Interviewer: The target is an AcrR family transcriptional regulator from Petropleomorpha daqingensis: MDMQGLATELGVTRMTLHRHTGGRDRLIGEALWQLSAQAWARSEEEVDGDRRPDDGELRSARVIRAFNGRLVESRAVRTLLDTEPELSLRLITDPDGPIQPRTIARTLRLIESDERAGRLRPVIAREDLAYALVKLAEAFLFGDLAAGRPVALQTANQVQTALLEAGRTRPGGT

The starting nanobody, numbered sequentially along its chain: QVQLVESGGGLVQAEGSLRLSCLVSGDVEDVFEMGWYRQAPGKQREFVARILGSGRISYADSVRGRFTISKDNSKKTLYLQMGSLQPEDTAVYYCRLISDDDYWGQGTQVTVSS

Computed backbone of the complex, before any changes:
Amino acid sequence: MDMQGLATELGVTRMTLHRHTGGRDRLIGEALWQLSAQAWARSEEEVDGDRRPDDGELRSARVIRAFNGRLVESRAVRTLLDTEPELSLRLITDPDGPIQPRTIARTLRLIESDERAGRLRPVIAREDLAYALVKLAEAFLFGDLAAGRPVALQTANQVQTALLEAGRTRPGGT
Amino acid sequence: QVQLVESGGGLVQAEGSLRLSCLVSGDVEDVFEMGWYRQAPGKQREFVARILGSGRISYADSVRGRFTISKDNSKKTLYLQMGSLQPEDTAVYYCRLISDDDYWGQGTQVTVSS
């Protein structure tokens, strides 16, 4: 598949392809980020639109769980990990690349929002917590997907939620 | 709109010094990281230095001890003080700011003559 065909399949423009040094690899990284950004936005909409009573669980935990589910179910993400497993995993986990730093930043925003609302006092520094949550997703979700192993999505969600909820404050009115 | 504008690049002799500045225009909430990267001709862009929102600082091994990153929040400016410059430090230097979005400056050329 040439670069134009790949750009079309992943939903990126010719202008995006034209601007990136490194060509194909950079294009794939930006496409993976676009998919991730859409999943983040949809997960926040889902959680914020949920009309069911708040069960006291942190918003950050609910959004991250929805995000993990959307990524694991994404056909585009699975296709990239199936066809380019080493490259995709490298692009996702590169601390200086287009994906990991922005994923950590979004995770940190969720943590800080719960802190400002008085719902959370993180048990470790908030930047370290955001980093740890992202590293857990990398290990449980993307490492296993890239290796063709079964993804332990429920376990990943439970561990990330437990780490967040350890700092939960101000229990509900019960 | 957020923009990053680098300045302070130029031509300098080996063992010389330069100070790079990066002015952040516009408002950015929840800054996760500000940093410097560089790209030499024919090479991939590489990390140089960063400051996290917490104040935690990291350097690439190749510049540790010679370069100092700092910021002035009141002036919305990131700095890179570069000392003991060598020809291998020749590159375009880029400012990066990561928040909800990933911002890059246009770059400033640093050329170290032998």

Designer: Every structure and binding outcome here is computed, not measured.

Interviewer: The first trial makes Phe32Tyr and Glu33Tyr in the binder's CDR1. Phe32 rests on target Ile104, Ala105 and Leu108, while Glu33 has no steady contact. Do they help or harm binding?

Designer: They help greatly in the prediction, giving us the working design. Tyr32 keeps those helix contacts and adds target Pro101, and Tyr33 grazes Pro95 and Pro101. Aromatic rings probably suit this nonpolar patch, though neither substitution can take the credit alone.

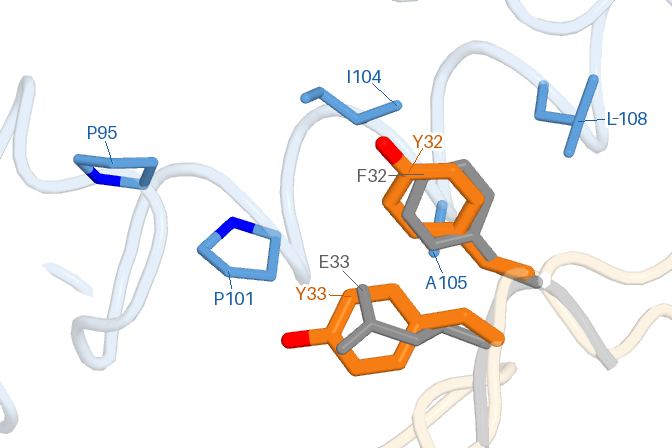
Phe32Tyr and Glu33Tyr by target Pro95, Pro101, Ile104, Ala105 and Leu108, with old side chains gray, new ones orange and target residues blue. Only one of the repeated predictions is pictured each time, with dashes for its possible hydrogen bonds; a bond that most other predictions lack is treated as absent in the text.

Interviewer: What would you expect from Tyr32Asn, Tyr33Phe and Asp100Glu? The tyrosines sit around target Pro101, and Asp100 in CDR3 lies against target Arg109.

Designer: Expect much weaker binding. Glu100 forms a salt bridge with Arg109 and Phe33 rests on Pro101. Asn32 hydrogen-bonds to the Pro101 backbone but loses target Leu108, so reduced nonpolar coverage may be the cost.

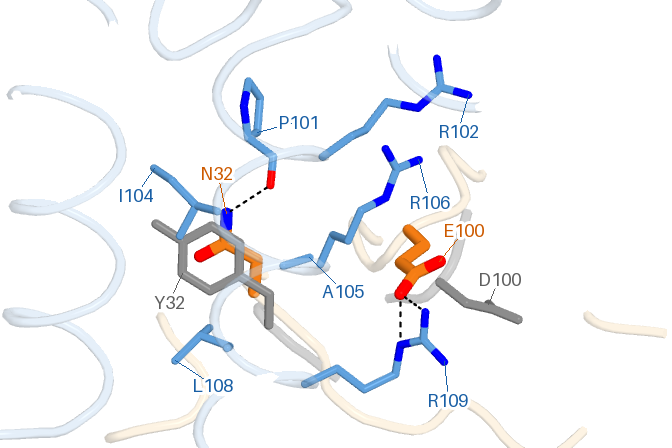
Tyr32Asn and Asp100Glu near target Pro101, Arg102, Leu108 and Arg109.

Interviewer: Leu52 in CDR2 leans on target Glu127. Briefly: Leu52Ser and binding?

Designer: The model says it impairs it, even though Ser52 hydrogen-bonds to Glu127 and binder Arg56 gains a salt bridge there. Those polar contacts must compete with water and may not repay the lost bulk.

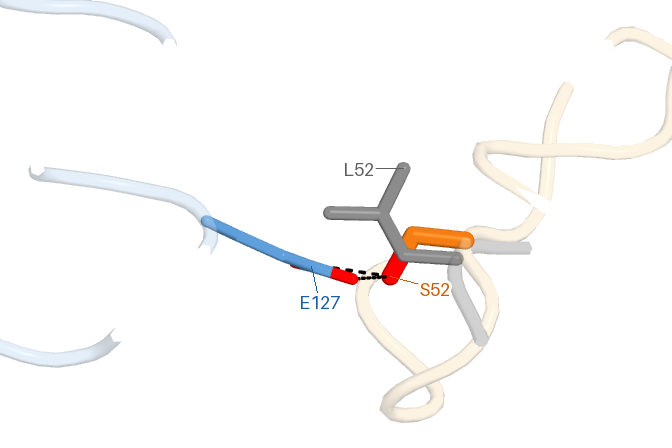
Leu52Ser beside target Glu127.

Interviewer: Should I prioritize Tyr32Thr with Asp101Tyr? Tyr32 covers the nonpolar patch, and binder Asp101 pairs with target Arg102.

Designer: No, predicted binding falls sharply. No reliable pose emerges, so I can only infer that removing both a ring and a charge pair costs too much.

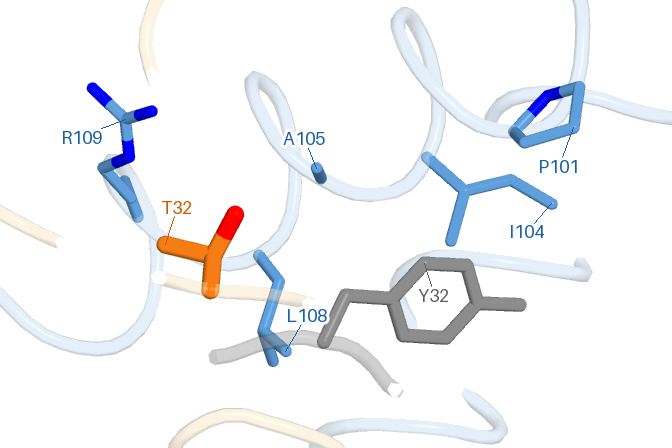
Tyr32Thr near target Pro101, Ile104, Ala105 and Leu108.

Interviewer: Should Tyr32Asp alone, replacing that same ring, go into the affinity-maturation round?

Designer: No, it seems to undermine modelled binding severely. The placement is uncertain, but a short, charged side chain is probably a poor partner for target Ile104 and Leu108.

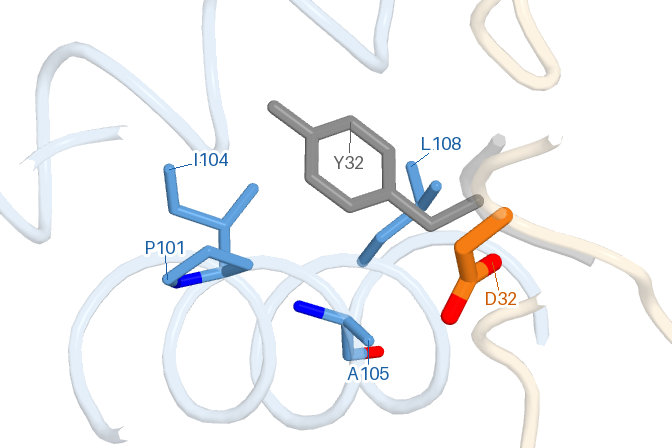
Tyr32Asp laid onto the earlier pose, by target Pro101, Ile104, Ala105 and Leu108.

Interviewer: How do Leu52Phe, Arg56His and Arg96Met look? Leu52 touches target Glu127, Arg56 pairs with target Asp128, and Arg96 in CDR3 hydrogen-bonds to the backbone of target Asp96 and Gly97.

Designer: Poor: computed binding deteriorates badly, with no trustworthy pose. Losing two arginines that face acidic stretches is a plausible cause, but the three substitutions can't be separated.

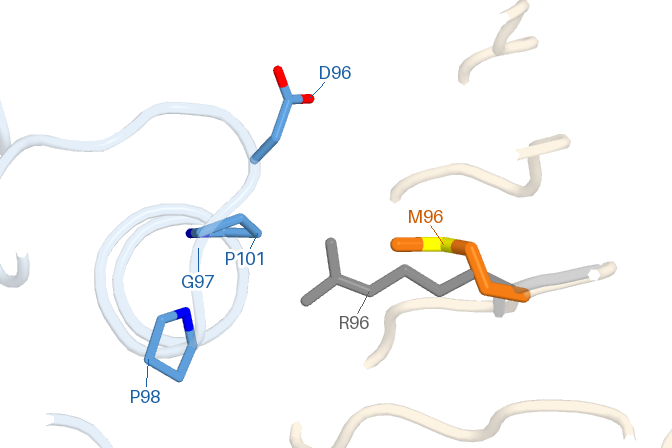
Arg96Met laid onto the earlier pose, by target Asp96, Gly97, Pro98 and Pro101.

Interviewer: Tell me plainly whether Tyr32Phe with Ser99Thr helps or harms. Tyr32 lies on the helix patch, and Ser99 in CDR3 just brushes target Ala105.

Designer: It harms predicted binding greatly, and the model settles on no pose. Only a hydroxyl is removed and a methyl added, and the contacts don't explain so large a drop.

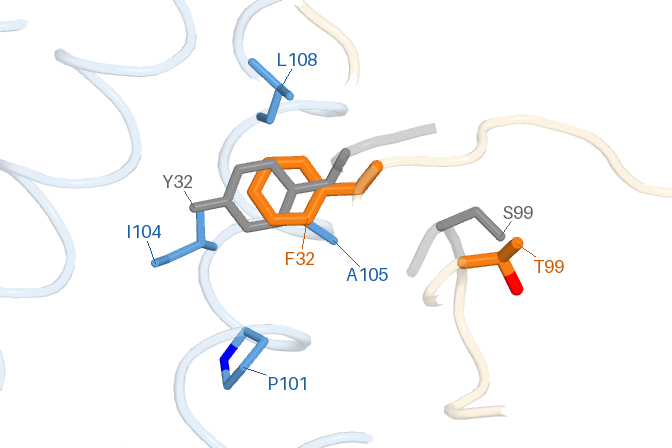
Tyr32Phe and Ser99Thr near target Pro101, Ile104, Ala105 and Leu108.

Interviewer: What would you expect from Tyr32Trp, Arg56Pro and Asp102Asn? The old residues meet the target's nonpolar patch, Asp128 and Arg102, respectively.

Designer: Expect far weaker binding, in a shifted pose. Trp32 leaves target Leu108 and reaches Glu127 and Tyr131, Pro56 has no steady contact, and Asn102 hardly meets Arg102. Framework Tyr37 also loses target Asp96. The larger ring and the lost charges could each contribute.

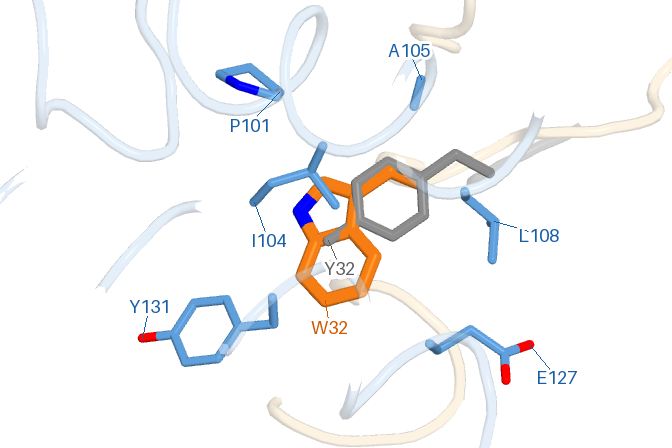
Tyr32Trp among target Pro101, Ile104, Ala105, Leu108, Glu127 and Tyr131.

Interviewer: Binder Arg96 holds the backbone of target Asp96 and Gly97. Briefly: Arg96His and binding?

Designer: It impairs it heavily in the model. The nanobody sits differently, and His96 makes no lasting contact. Arginine's reach and hydrogen-bond donors probably anchor that loop.

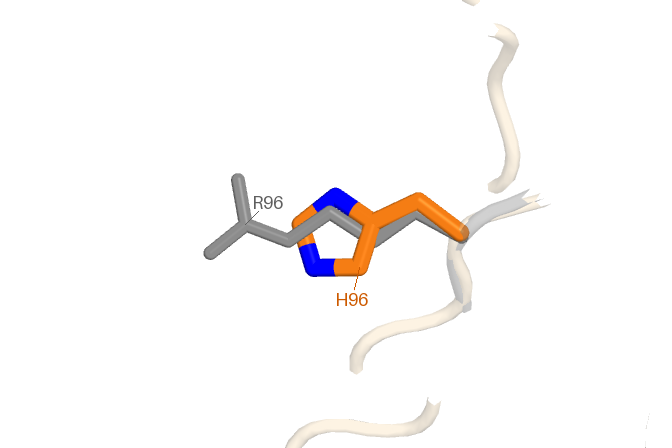
Arg96His with the old binder laid onto the new pose, and no target residue close enough to draw.

Interviewer: Gly53 in CDR2 makes a backbone hydrogen bond to target Glu127. Should I prioritize Gly53Ser?

Designer: Yes, predicted binding rises, and this becomes the working design. The contacts don't explain it: Ser53 only skims Glu127, binder Ser54 loses a backbone bond there, and binder Asp30 loses its salt bridge with target Arg116. Serine may steady the loop.

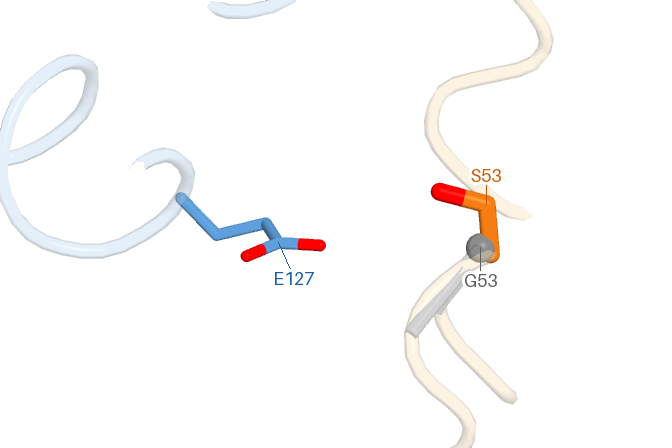
Gly53Ser beside target Glu127.

Interviewer: Should Tyr32Val with Ser54Tyr go into the maturation round? Tyr32 now rests on target Pro101, Ile104 and Ala105, and Ser54 hydrogen-bonds to target Glu127.

Designer: No, computed binding drops steeply, without a dependable pose. Valine may be too small for the patch, or tyrosine too bulky beside Glu127.

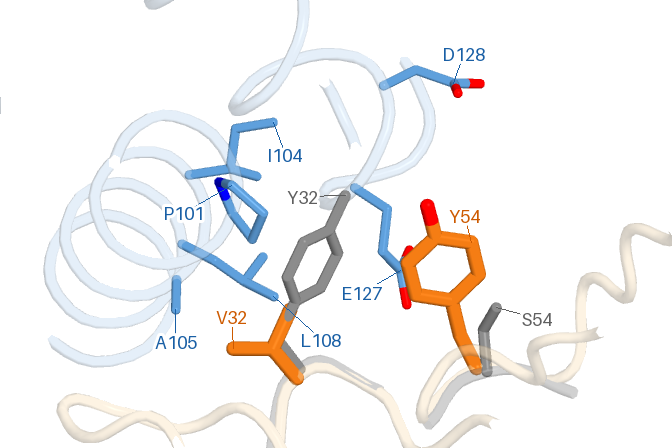
Tyr32Val and Ser54Tyr laid onto the earlier pose, near target Pro101, Ile104, Glu127 and Asp128.

Interviewer: How does Ser99Thr with Asp100Glu look? Ser99 brushes target Arg102 and Ala105, and Asp100 pairs with target Arg109.

Designer: Promising: modelled binding improves, and both join the working design. Thr99 stays marginal, while Glu100 keeps the salt bridge, lies against target Arg106 and makes a backbone hydrogen bond with Arg102. The longer acid may fit these arginines better. Both substitutions appeared in earlier losing trials, which casts suspicion on their companions there.

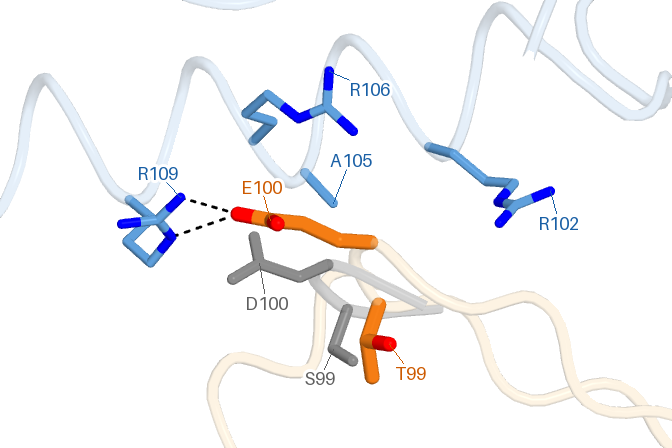
Ser99Thr and Asp100Glu by target Arg102, Ala105, Arg106 and Arg109.

Interviewer: Do Tyr33Trp and Arg56Val help or harm? Tyr33 sits on target Pro101, and Arg56 pairs with target Asp128.

Designer: They harm predicted binding. Trp33 still sits on Pro101, but Val56 has no stable partner, and binder Arg45 comes near the like-charged target Arg26. The missing salt bridge is a likely contributor.

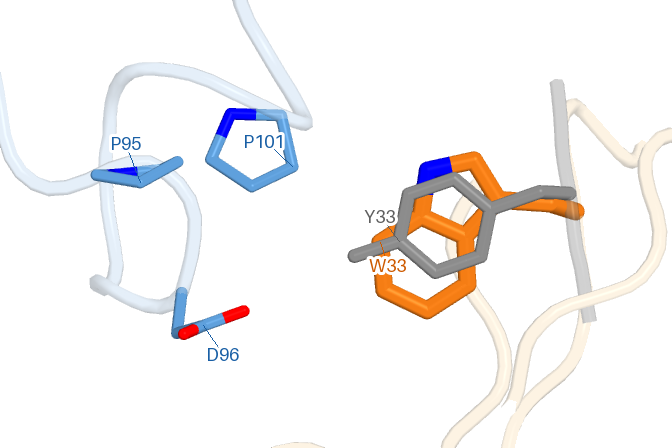
Tyr33Trp near target Pro95, Asp96 and Pro101.

Interviewer: What would you expect from Asp30Ile, Val31Tyr and Ile98Val? Asp30 in CDR1 touches target Arg109 and lies near Glu112, Val31 has no steady contact, and Ile98 in CDR3 rests on target Pro101.

Designer: Expect stronger binding, so all three enter the working design. Ile30 nestles against target Leu108, Arg109 and Glu112, Tyr31 grazes Leu108, Val98 keeps Pro101, and Tyr32 regains Leu108. Trading charge repulsion for nonpolar contact probably helps, though that substitution isn't isolated.

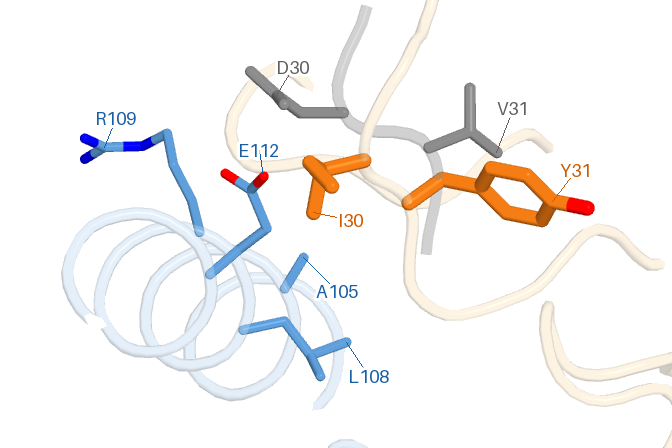
Asp30Ile and Val31Tyr by target Ala105, Leu108, Arg109 and Glu112.

Interviewer: Leu52 still leans on target Glu127. Briefly: Leu52Phe and binding?

Designer: Essentially no predicted effect, so leucine stays. Phe52 leans on Glu127 too, and binder Tyr32 now touches it as well. Given the serine result, nonpolar bulk seems to matter more here than exact shape.

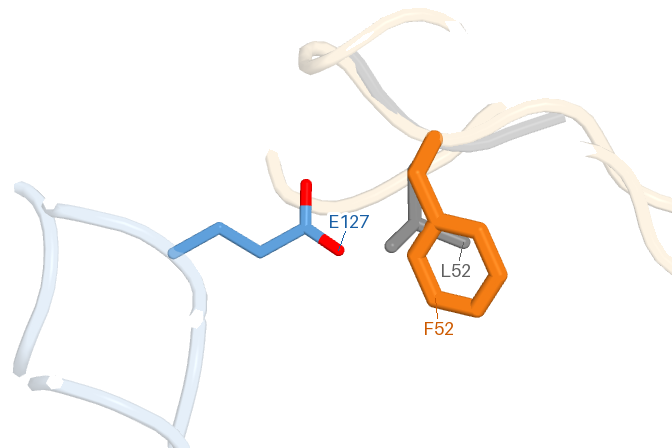
Leu52Phe beside target Glu127.

Interviewer: Should I prioritize Arg96Ser with Glu100Trp? Arg96 bonds to the target's loop backbone, and Glu100 engages target Arg102, Arg106 and Arg109.

Designer: No, expected binding falls a long way, and no convincing pose appears. Serine probably can't reach the loop, and tryptophan can't form the salt bridge.

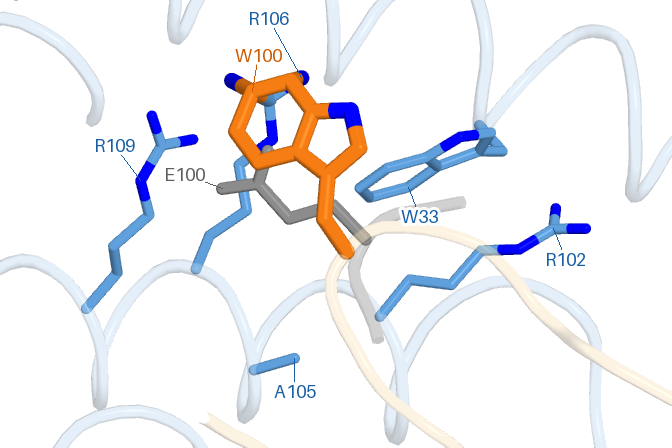
Glu100Trp near target Trp33, Arg102, Arg106 and Arg109.

Interviewer: Should Tyr31Trp, Tyr33Arg and Ser54Asn go into the maturation round? Tyr31 grazes target Leu108, Tyr33 rests on target Pro101 and bonds to the Pro95 backbone, and Ser54 hydrogen-bonds to target Glu127.

Designer: No, they seem to undermine modelled binding badly. Trp31 still grazes Leu108, and Arg33 keeps both contacts and adds a salt bridge to target Asp96. But Asn54 touches Glu127 without hydrogen bonds, binder Ile30 loses Leu108 and Arg109, and Tyr32 loses Pro101. Those losses may outweigh the gains.

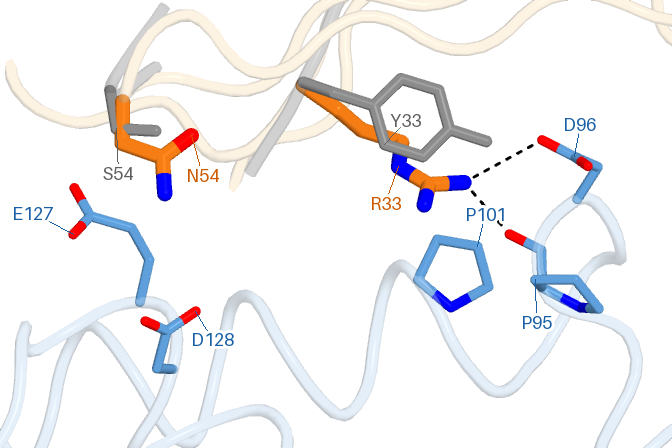
Tyr33Arg and Ser54Asn near target Pro95, Asp96, Pro101, Glu127 and Asp128.

Interviewer: Which design comes out best overall?

Designer: The one carrying Asp30Ile, Val31Tyr, Phe32Tyr, Glu33Tyr, Gly53Ser, Ile98Val, Ser99Thr and Asp100Glu. It is predicted to bind far better than the start, with a confidently modelled interface: QVQLVESGGGLVQAEGSLRLSCLVSGDVEIYYYMGWYRQAPGKQREFVARILSSGRISYADSVRGRFTISKDNSKKTLYLQMGSLQPEDTAVYYCRLVTEDDYWGQGTQVTVSS

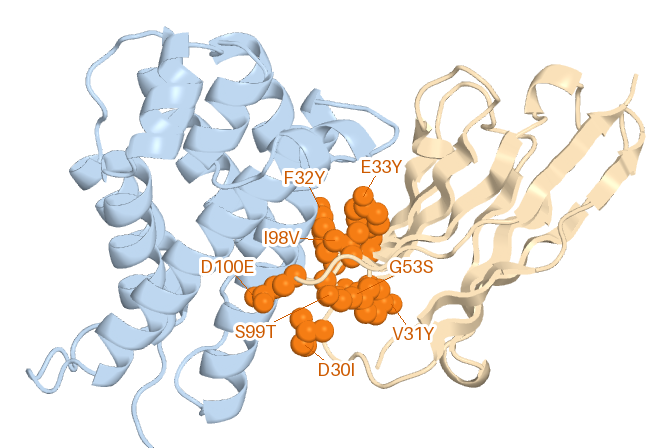
The final complex, with the target pale blue, the binder pale orange and side chains that differ from the start as orange spheres.

Interviewer: What does this target want from a binder?

Designer: The predictions favor nonpolar cover over target Pro101, Ile104, Ala105 and Leu108, centered on binder Tyr32 and flanked by Ile30, Tyr33 and Val98. Every trial replacing Tyr32 fares far worse, though only aspartate is tried alone.

Around that patch, they favor matched polar partners. The target's Asp96 loop takes binder Arg96, with Tyr37, Phe47 and Arg50 alongside. Target Glu127 suits serines at binder positions 53 and 54 and a bulky nonpolar residue at 52. Target Asp128 pairs with binder Arg56, and target Arg109 with binder Glu100.

They argue against shrinking position 32 or 52, replacing Arg96 and, less certainly, losing Arg56 or placing an acid beside target Glu112. An extra hydrogen bond or salt bridge doesn't ensure better predicted binding when packing is lost.